Client: The target is pleckstrin homology domain-containing family S member 1-like isoform X1, from Misgurnus anguillicaudatus.

Target sequence: MCSKNAAANVEEMHTGFLYKSPPAVLRKNRISWKRRLFVLVKTSDSNFELRYYRNNKKKTLIKSIDVSSITELDCPKNDPFIEWICKAFKCTPSSVLFMKAENPKNKVQREYFFIGETSLEADGWFNALLQVRKTQQKT

Starting nanobody, numbered sequentially: QVQLVESGGGLVQSGDSLRLSCTASGRIFRLDIRGWYRQAPGKRRELVADIYGEGDTYYADSVKGRFTISRDNTKDTVYLQMNSLKPEDTAVYYCNAEDEEDDLDYWGKGTQVTVSS

Modelled complex:
């Protein structure tokens, strides 16, 4: 029997829960940080999307970020804001990722901080995003 | 500007029910995630329930089976039906909405729920 949802046939490259920062104006408002299920998908030979969902019980898509819109990816360690994150979430700096993505409508950069449950999970996400971003930049 | 107005709070006895309402008004745009949070004295504000997508729901463990979130899109209103209330449910309840386009949160001013033993 064919898949009931054609979108379910996309290749999932990486999946896991991350806390996601709000826009900068709300950045030190802990309650505005949201835990989301992130899924990195390959949608074609040269296109990748970072999608996120409320949770994994029902995969209703909240947002999709085209990997080609990512302008910066980093594992920040000396940013003073990392100290705030680590106090607020009781995590280590190595659990934190930084990503900038450009909004295609208005060209405004959106800064994301992501917090993995462990540094190993954060490293896994960093490497997965780095790898697909390099692949997409070749095309 | 989006405005969220809560109603339905009050003082009730343990075991009673209450229904909270949250109506969105002002600039009209799609608010994809609507939720209820609560804050008891001396505690952090915590997520109680939210509703998103095509009616997907989430509940905190402490309220599962007792609380039900629902949405009426024709009125831009979200409800929290609270059954079998306990003194531990005493808090200010805040409605929240997330704007999909800009990722900003919108918050109501809160409505007090007090459950006496």
């Amino acid at each position: 029997m064919c898949s009931k949802n054609a979108a379910a046939n996309v290749e999932e490259m990486h999946t896991g829960f991350l806390y996601k920062s709000p826009p900068a104006v709300l950045r030190k408002n802990r309650i505005s940080w949201k835990r989301r299920l992130f899924v990195l998908v390959k949608t074609s030979d040269s296109n990748f999307e970072l999608r996120y969902y409320r949770n994994n019980k029902k995969k209703t898509l909240i947002k999709s970020i085209d990997v080609s819109s990512i302008t910066e990816l980093d594992c920040p360690k000396n940013d003073p804001f990392i100290e705030w994150i680590c106090k607020a979430f009781k995590c280590t700096p190595s659990s934190v990722l930084f990503m900038k993505a450009e909004n295609p409508k208005n060209k405004v950069q959106r800064e994301y901080f992501f917090i993995g449950e462990t540094s190993l999970e954060a490293d896994g996400w960093f490497n997965a995003l780095l790898q697909v971003r390099k692949t997409q930049q070749k095309t | 500007q989006v405005q969220l107005v809560e109603s339905g709070g009050g003082l009730v006895q343990s075991g009673d029910s209450l229904r909270l309402s949250c109506t969105a008004s002002g600039r009209i745009f799609r608010l994809d995630i609507r939720g209820w949070y609560r804050q008891a004295p001396g505690k952090r504000r915590e997520l109680v329930a939210d509703i998103y997508g095509e009616g997907d729901t989430y509940y905190a463990d402490s309220v599962k089976g007792r609380f039900t979130i629902s949405r009426d899109n024709t009125k831009d209103t979200v409800y929290l039906q609270m059954n079998s209330l306990k003194p531990e449910d005493t808090a200010v309840y805040y409605c929240n909405a997330e704007d999909e386009e800009d990722d900003l949160d919108y918050w109501g001013k809160g409505t007090q729920v007090t459950v006496s033993s």

Consultant: Every structure and binding effect here is a computed prediction, not a measurement.

Client: What does the first trial, Tyr58Asp in CDR2, do?

Consultant: It is predicted to bind more tightly and becomes the parent, the design to beat. Tyrosine rested against target Arg54, whereas aspartate forms a salt bridge with Lys57 and a hydrogen bond with Asn55. A negative charge probably suits this basic loop.

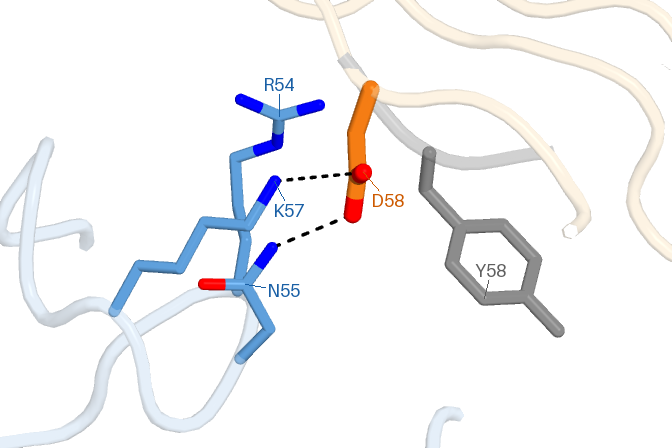
Tyr58Asp near target Arg54, Asn55 and Lys57, with the old side chain gray, the new one orange and target residues blue. These views use one predicted model apiece and draw its polar contacts as dashes; the text counts only contacts that most of the models share.

Client: And Asp58Ser at the same position?

Consultant: Predicted binding is far weaker, so Asp58 stays. No reliable binding arrangement emerges, but serine cannot form the salt bridge to target Lys57, which may be the cause.

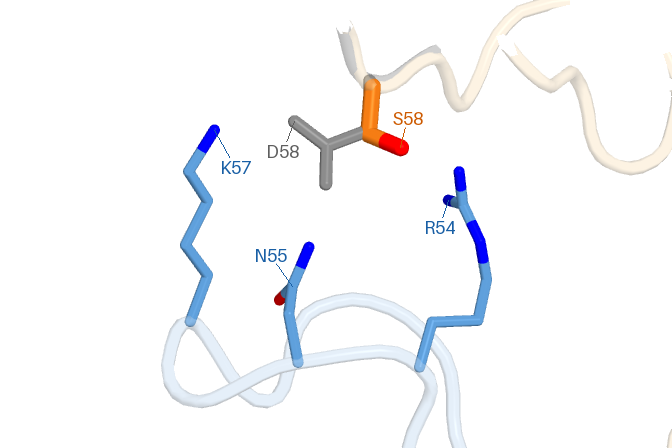
Asp58Ser, superimposed on the parent's pose, near target Arg54, Asn55 and Lys57.

Client: What about Asp105Glu in CDR3?

Consultant: This variant is predicted to bind more tightly and is carried forward. Glutamate keeps aspartate's hydrogen bond to target Ser32 and salt bridge to Lys34, and its extra methylene apparently lets it reach Pro23 and Leu26. Binder Glu100 also gains salt bridges to target Lys20 and Arg36.

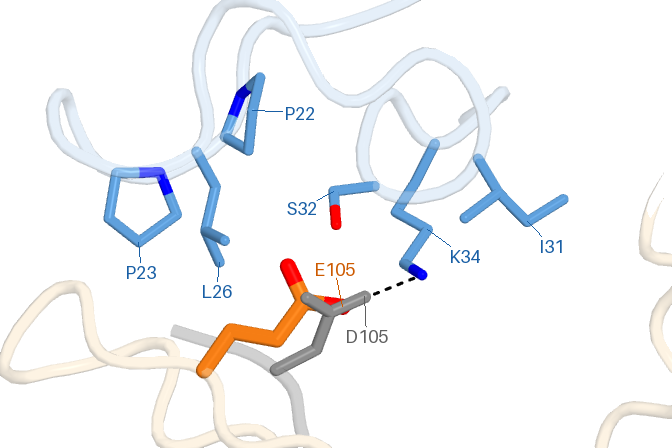
Asp105Glu near target Pro23, Leu26, Ser32 and Lys34.

Client: How does Glu101Leu, also in CDR3, fare?

Consultant: Predicted binding is about the same, and the parent stands. Glutamate lay against target Lys105 and made a backbone hydrogen bond with Asn103, while leucine only grazes Lys63. Those contacts seem dispensable here.

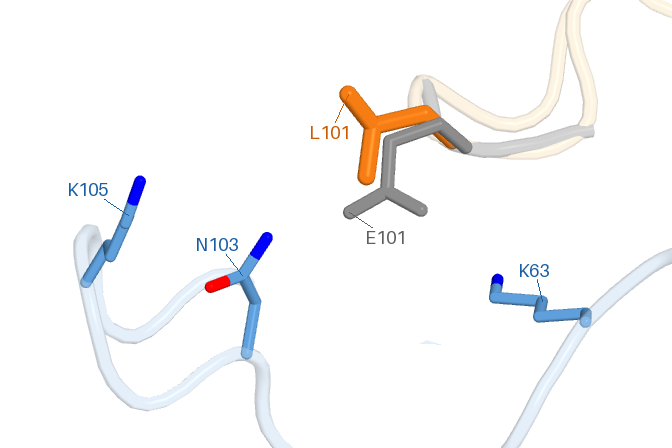
Glu101Leu near target Lys63, Asn103 and Lys105.

Client: And Asp102Tyr, next door?

Consultant: Tighter binding is predicted, making this the new parent. Aspartate had no lasting contact, but tyrosine lies against target Lys105, plausibly because a flat ring suits lysine's hydrocarbon stem. Binder Asp103 also gains bonds to target Lys63 and Asn103.

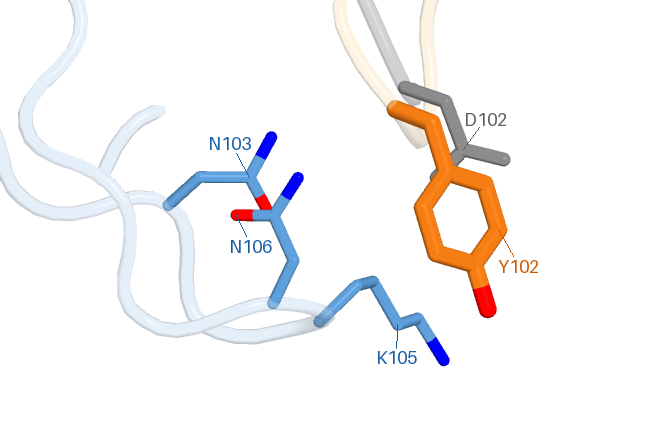
Asp102Tyr near target Asn103, Lys105 and Asn106.

Client: The next trial combines Leu31Ile, Ile33Glu and Arg34Tyr in CDR1 with Tyr52Phe in CDR2. What happens?

Consultant: Together they are predicted to bind more tightly, and all are kept. Binder position 33 trades packing on target Ile62 for salt bridges with Arg36 and Arg54. Phe52 retains tyrosine's contacts with target Arg54 and Thr60 and takes over Ile62. Binder positions 31 and 34 make no stable contact before or after. The charge pairing looks favorable, though no single substitution can take the credit.

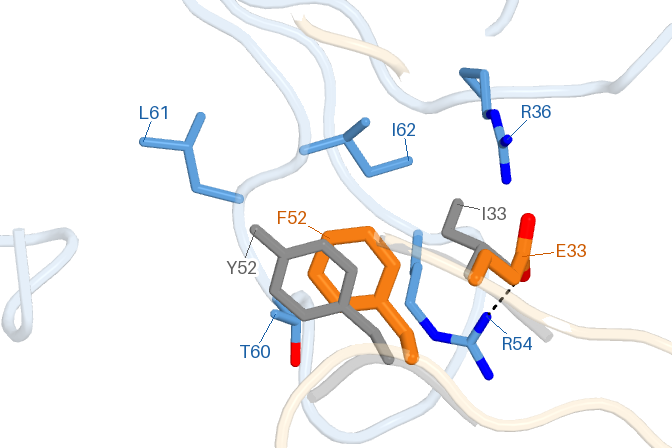
Ile33Glu and Tyr52Phe near target Arg36, Arg54, Thr60 and Ile62.

Client: What about Phe52Asn and Thr57Ile in CDR2, with Tyr102Arg and Asp103Arg in CDR3?

Consultant: The combination is predicted to bind much more weakly and is dropped. No dependable pose emerges. It removes two packing rings and puts a positive charge where Asp103 paired with target Lys63 and Arg110. Repulsion is plausible, but the individual effects cannot be separated.

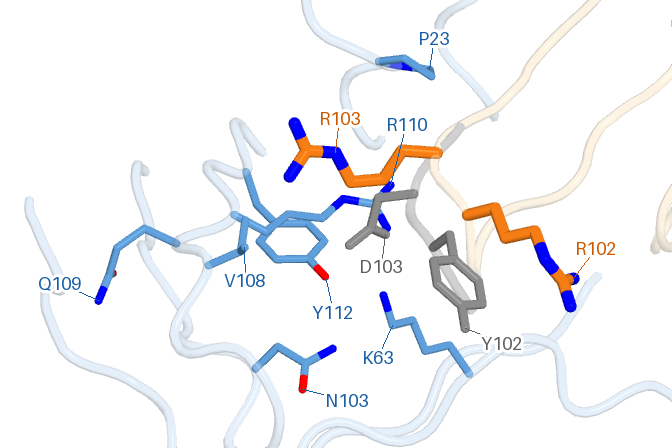
Tyr102Arg and Asp103Arg near target Lys63, Asn103 and Arg110.

Client: How does Glu101Tyr compare with the parent?

Consultant: It is predicted to bind far more weakly, so Glu101 remains. Tyrosine preserves glutamate's contacts and even adds a hydrogen bond to target Lys105, while binder Tyr102 loses its backbone hydrogen bond to target Asn106. The contacts don't explain so large a drop.

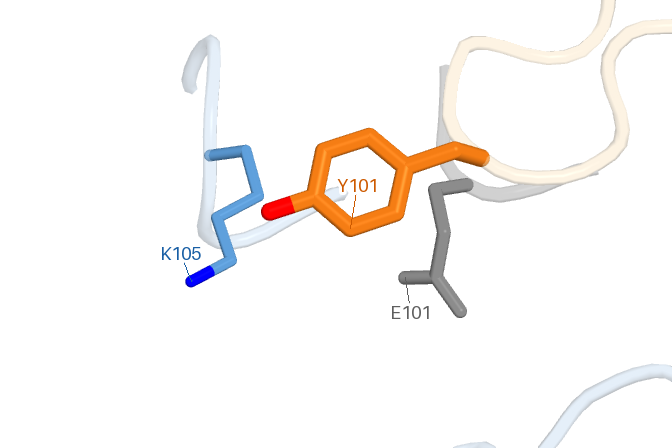
Glu101Tyr near target Lys105.

Client: What does Glu33Pro do in CDR1?

Consultant: Much weaker binding is predicted, and the parent is unchanged. The salt bridges to target Arg36 and Arg54 vanish, and proline offers no persistent contact in return. It may also constrain the loop.

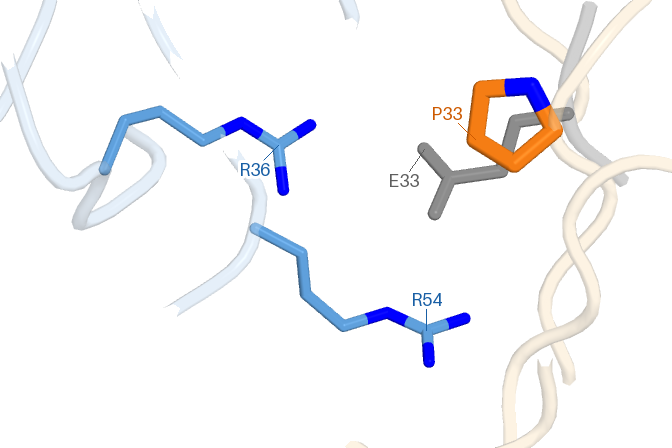
Glu33Pro near target Arg36 and Arg54.

Client: And Glu33Trp?

Consultant: Tryptophan is predicted to bind far more weakly, so Glu33 is retained. The ring settles against target Arg54 and Ile62, but both salt bridges go, and binder Phe52 loses contact with Arg54. Packing apparently cannot replace a negative charge beside these arginines.

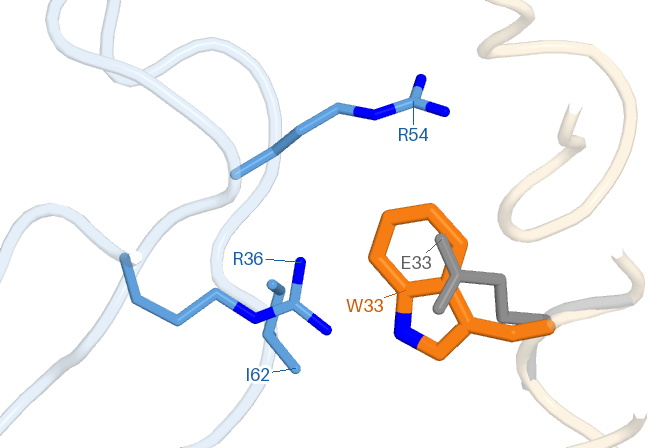
Glu33Trp near target Arg36, Arg54 and Ile62.

Client: What comes of Glu33Lys together with Phe52Tyr, Asp56Glu and Asp58Trp in CDR2?

Consultant: Predicted binding weakens sharply, and none is kept. Binder Lys33 gives up the salt bridges and sits near the target's like-charged Lys34. The ring at 52 loses target Thr60 and Ile62. Asp56 and Asp58 both paired with target Arg54 in the parent, but Glu56 keeps only a hydrogen bond to target Asn56, and Trp58 makes no regular contact. Lost charge pairing probably contributes, though the blame cannot be divided.

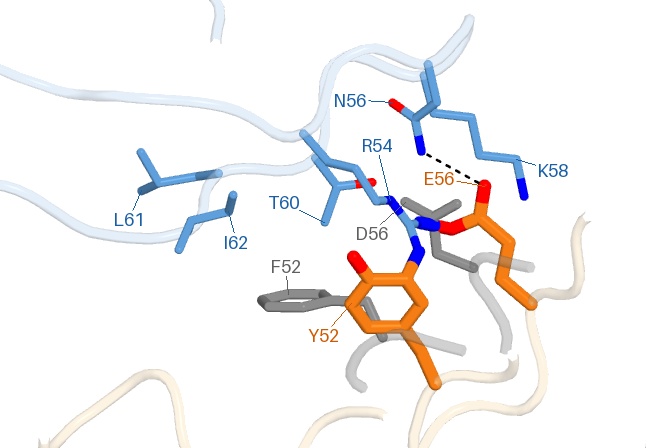
Phe52Tyr and Asp56Glu near target Arg54, Asn56, Thr60 and Ile62.

Client: What about Tyr102Ile in CDR3?

Consultant: That is predicted to bind more weakly, leaving the parent in place. Tyrosine lay against target Lys105 and Asn106, with a backbone hydrogen bond to the latter. Isoleucine just brushes Asn103 and Asn106, suggesting that a branched hydrocarbon covers this loop less well than a ring.

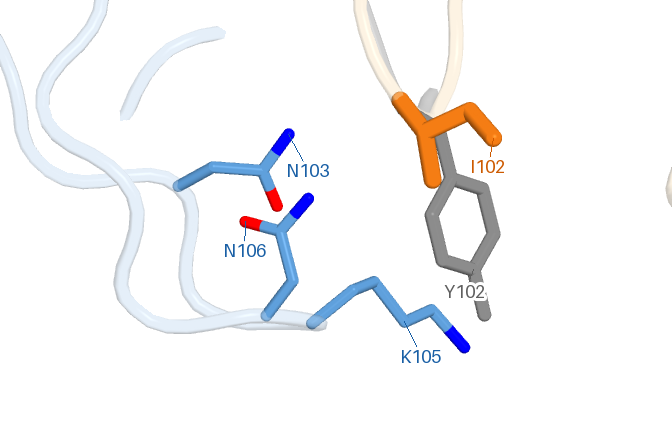
Tyr102Ile near target Asn103, Lys105 and Asn106.

Client: And Thr57Gly in CDR2?

Consultant: The prediction is for far weaker binding, so Thr57 stays. Both residues hardly touch target Arg54, but binder Asp56 loses its packing and salt bridge with Arg54 and its hydrogen bond to Thr60. Flexible glycine may loosen the loop that positions Asp56.

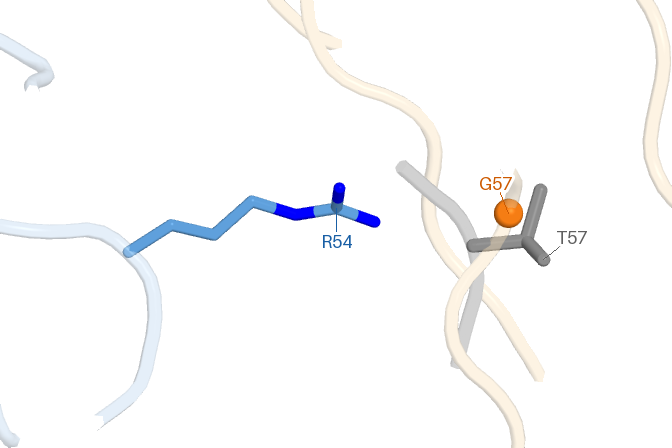
Thr57Gly near target Arg54.

Client: How does Tyr102Glu fare?

Consultant: It is predicted to bind much more weakly and is set aside. Despite its charge, glutamate doesn't pair with target Lys105, where the ring rested, and only skims Asn106. Binder Asp103 also loses its bonds to target Lys63 and Asn103. Like the earlier aspartate, it suggests that shape matters more than charge here.

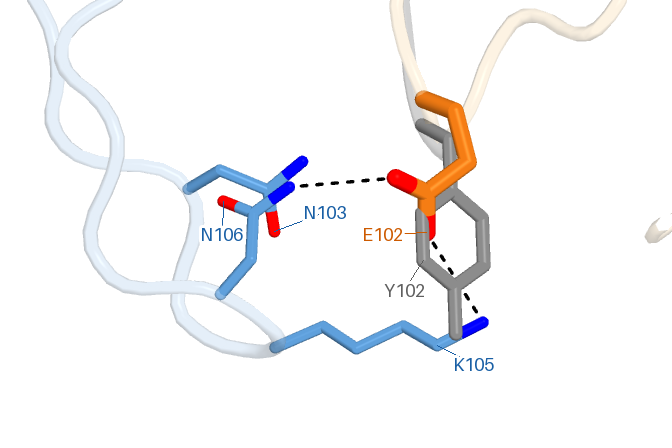
Tyr102Glu near target Asn103, Lys105 and Asn106.

Client: What does Glu105Tyr do in CDR3?

Consultant: Far weaker binding is predicted, and Glu105 stays. Tyrosine keeps the contacts with target Pro23 and Leu26, adds Pro22 and hydrogen-bonds to Lys20, but loses the hydrogen bond to Ser32. Both acids made that bond, so it or their charge may outweigh extra packing.

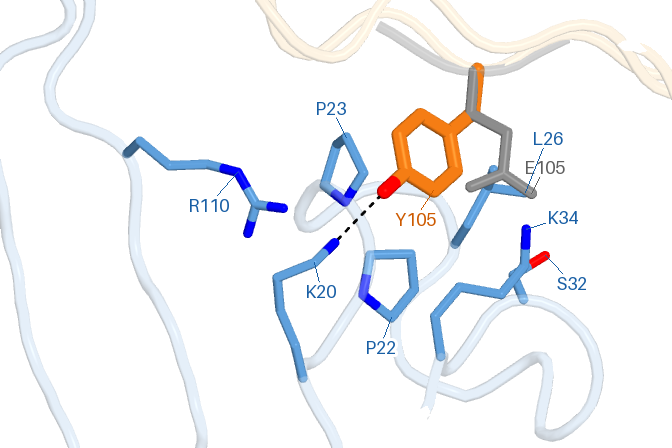
Glu105Tyr near target Lys20, Pro22, Pro23, Leu26 and Ser32.

Client: Which design is best overall?

Consultant: The one carrying Leu31Ile, Ile33Glu, Arg34Tyr, Tyr52Phe, Tyr58Asp, Asp102Tyr and Asp105Glu. It is predicted to bind far more tightly than the start, with a confidently modelled interface.

Final sequence: QVQLVESGGGLVQSGDSLRLSCTASGRIFRIDEYGWYRQAPGKRRELVADIFGEGDTDYADSVKGRFTISRDNTKDTVYLQMNSLKPEDTAVYYCNAEDEEYDLEYWGKGTQVTVSS

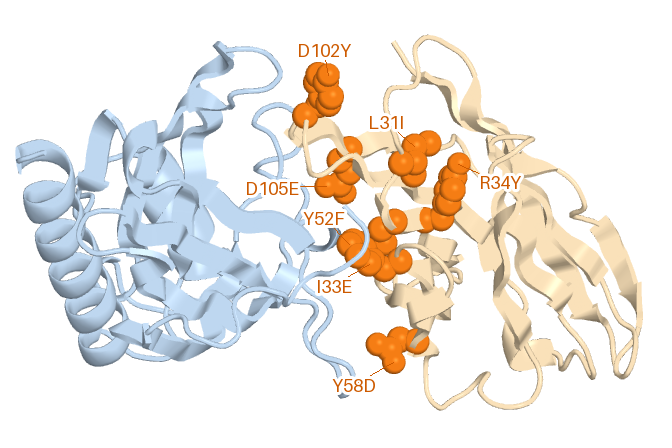
The final complex, with the target pale blue, the binder pale orange and side chains that differ from the start as orange spheres.

Client: So what does this target want from a binder?

Consultant: The predictions favor acids facing its arginines and lysines. Binder Glu33, Asp50, Asp56 and Asp58 surround target Arg54. Glu33, Glu98 and Glu100 meet target Arg36, and Asp103 pairs with target Lys63 and Arg110. Binder position 105 does best with glutamate, which reaches target Pro23, Leu26 and Ser32.

They also favor well-placed rings: binder Tyr102 against target Lys105 and Asn106, and Phe52 against Ile62, though Phe52 is never tested alone. Framework Tyr37 and Trp107 cover target Ile31.

They argue against removing the acid at binder positions 33, 58 or 105, and against tyrosine at 101, glycine at 57, or an acid or isoleucine at 102. New positive charges also look unfavorable, though they appear only in combinations.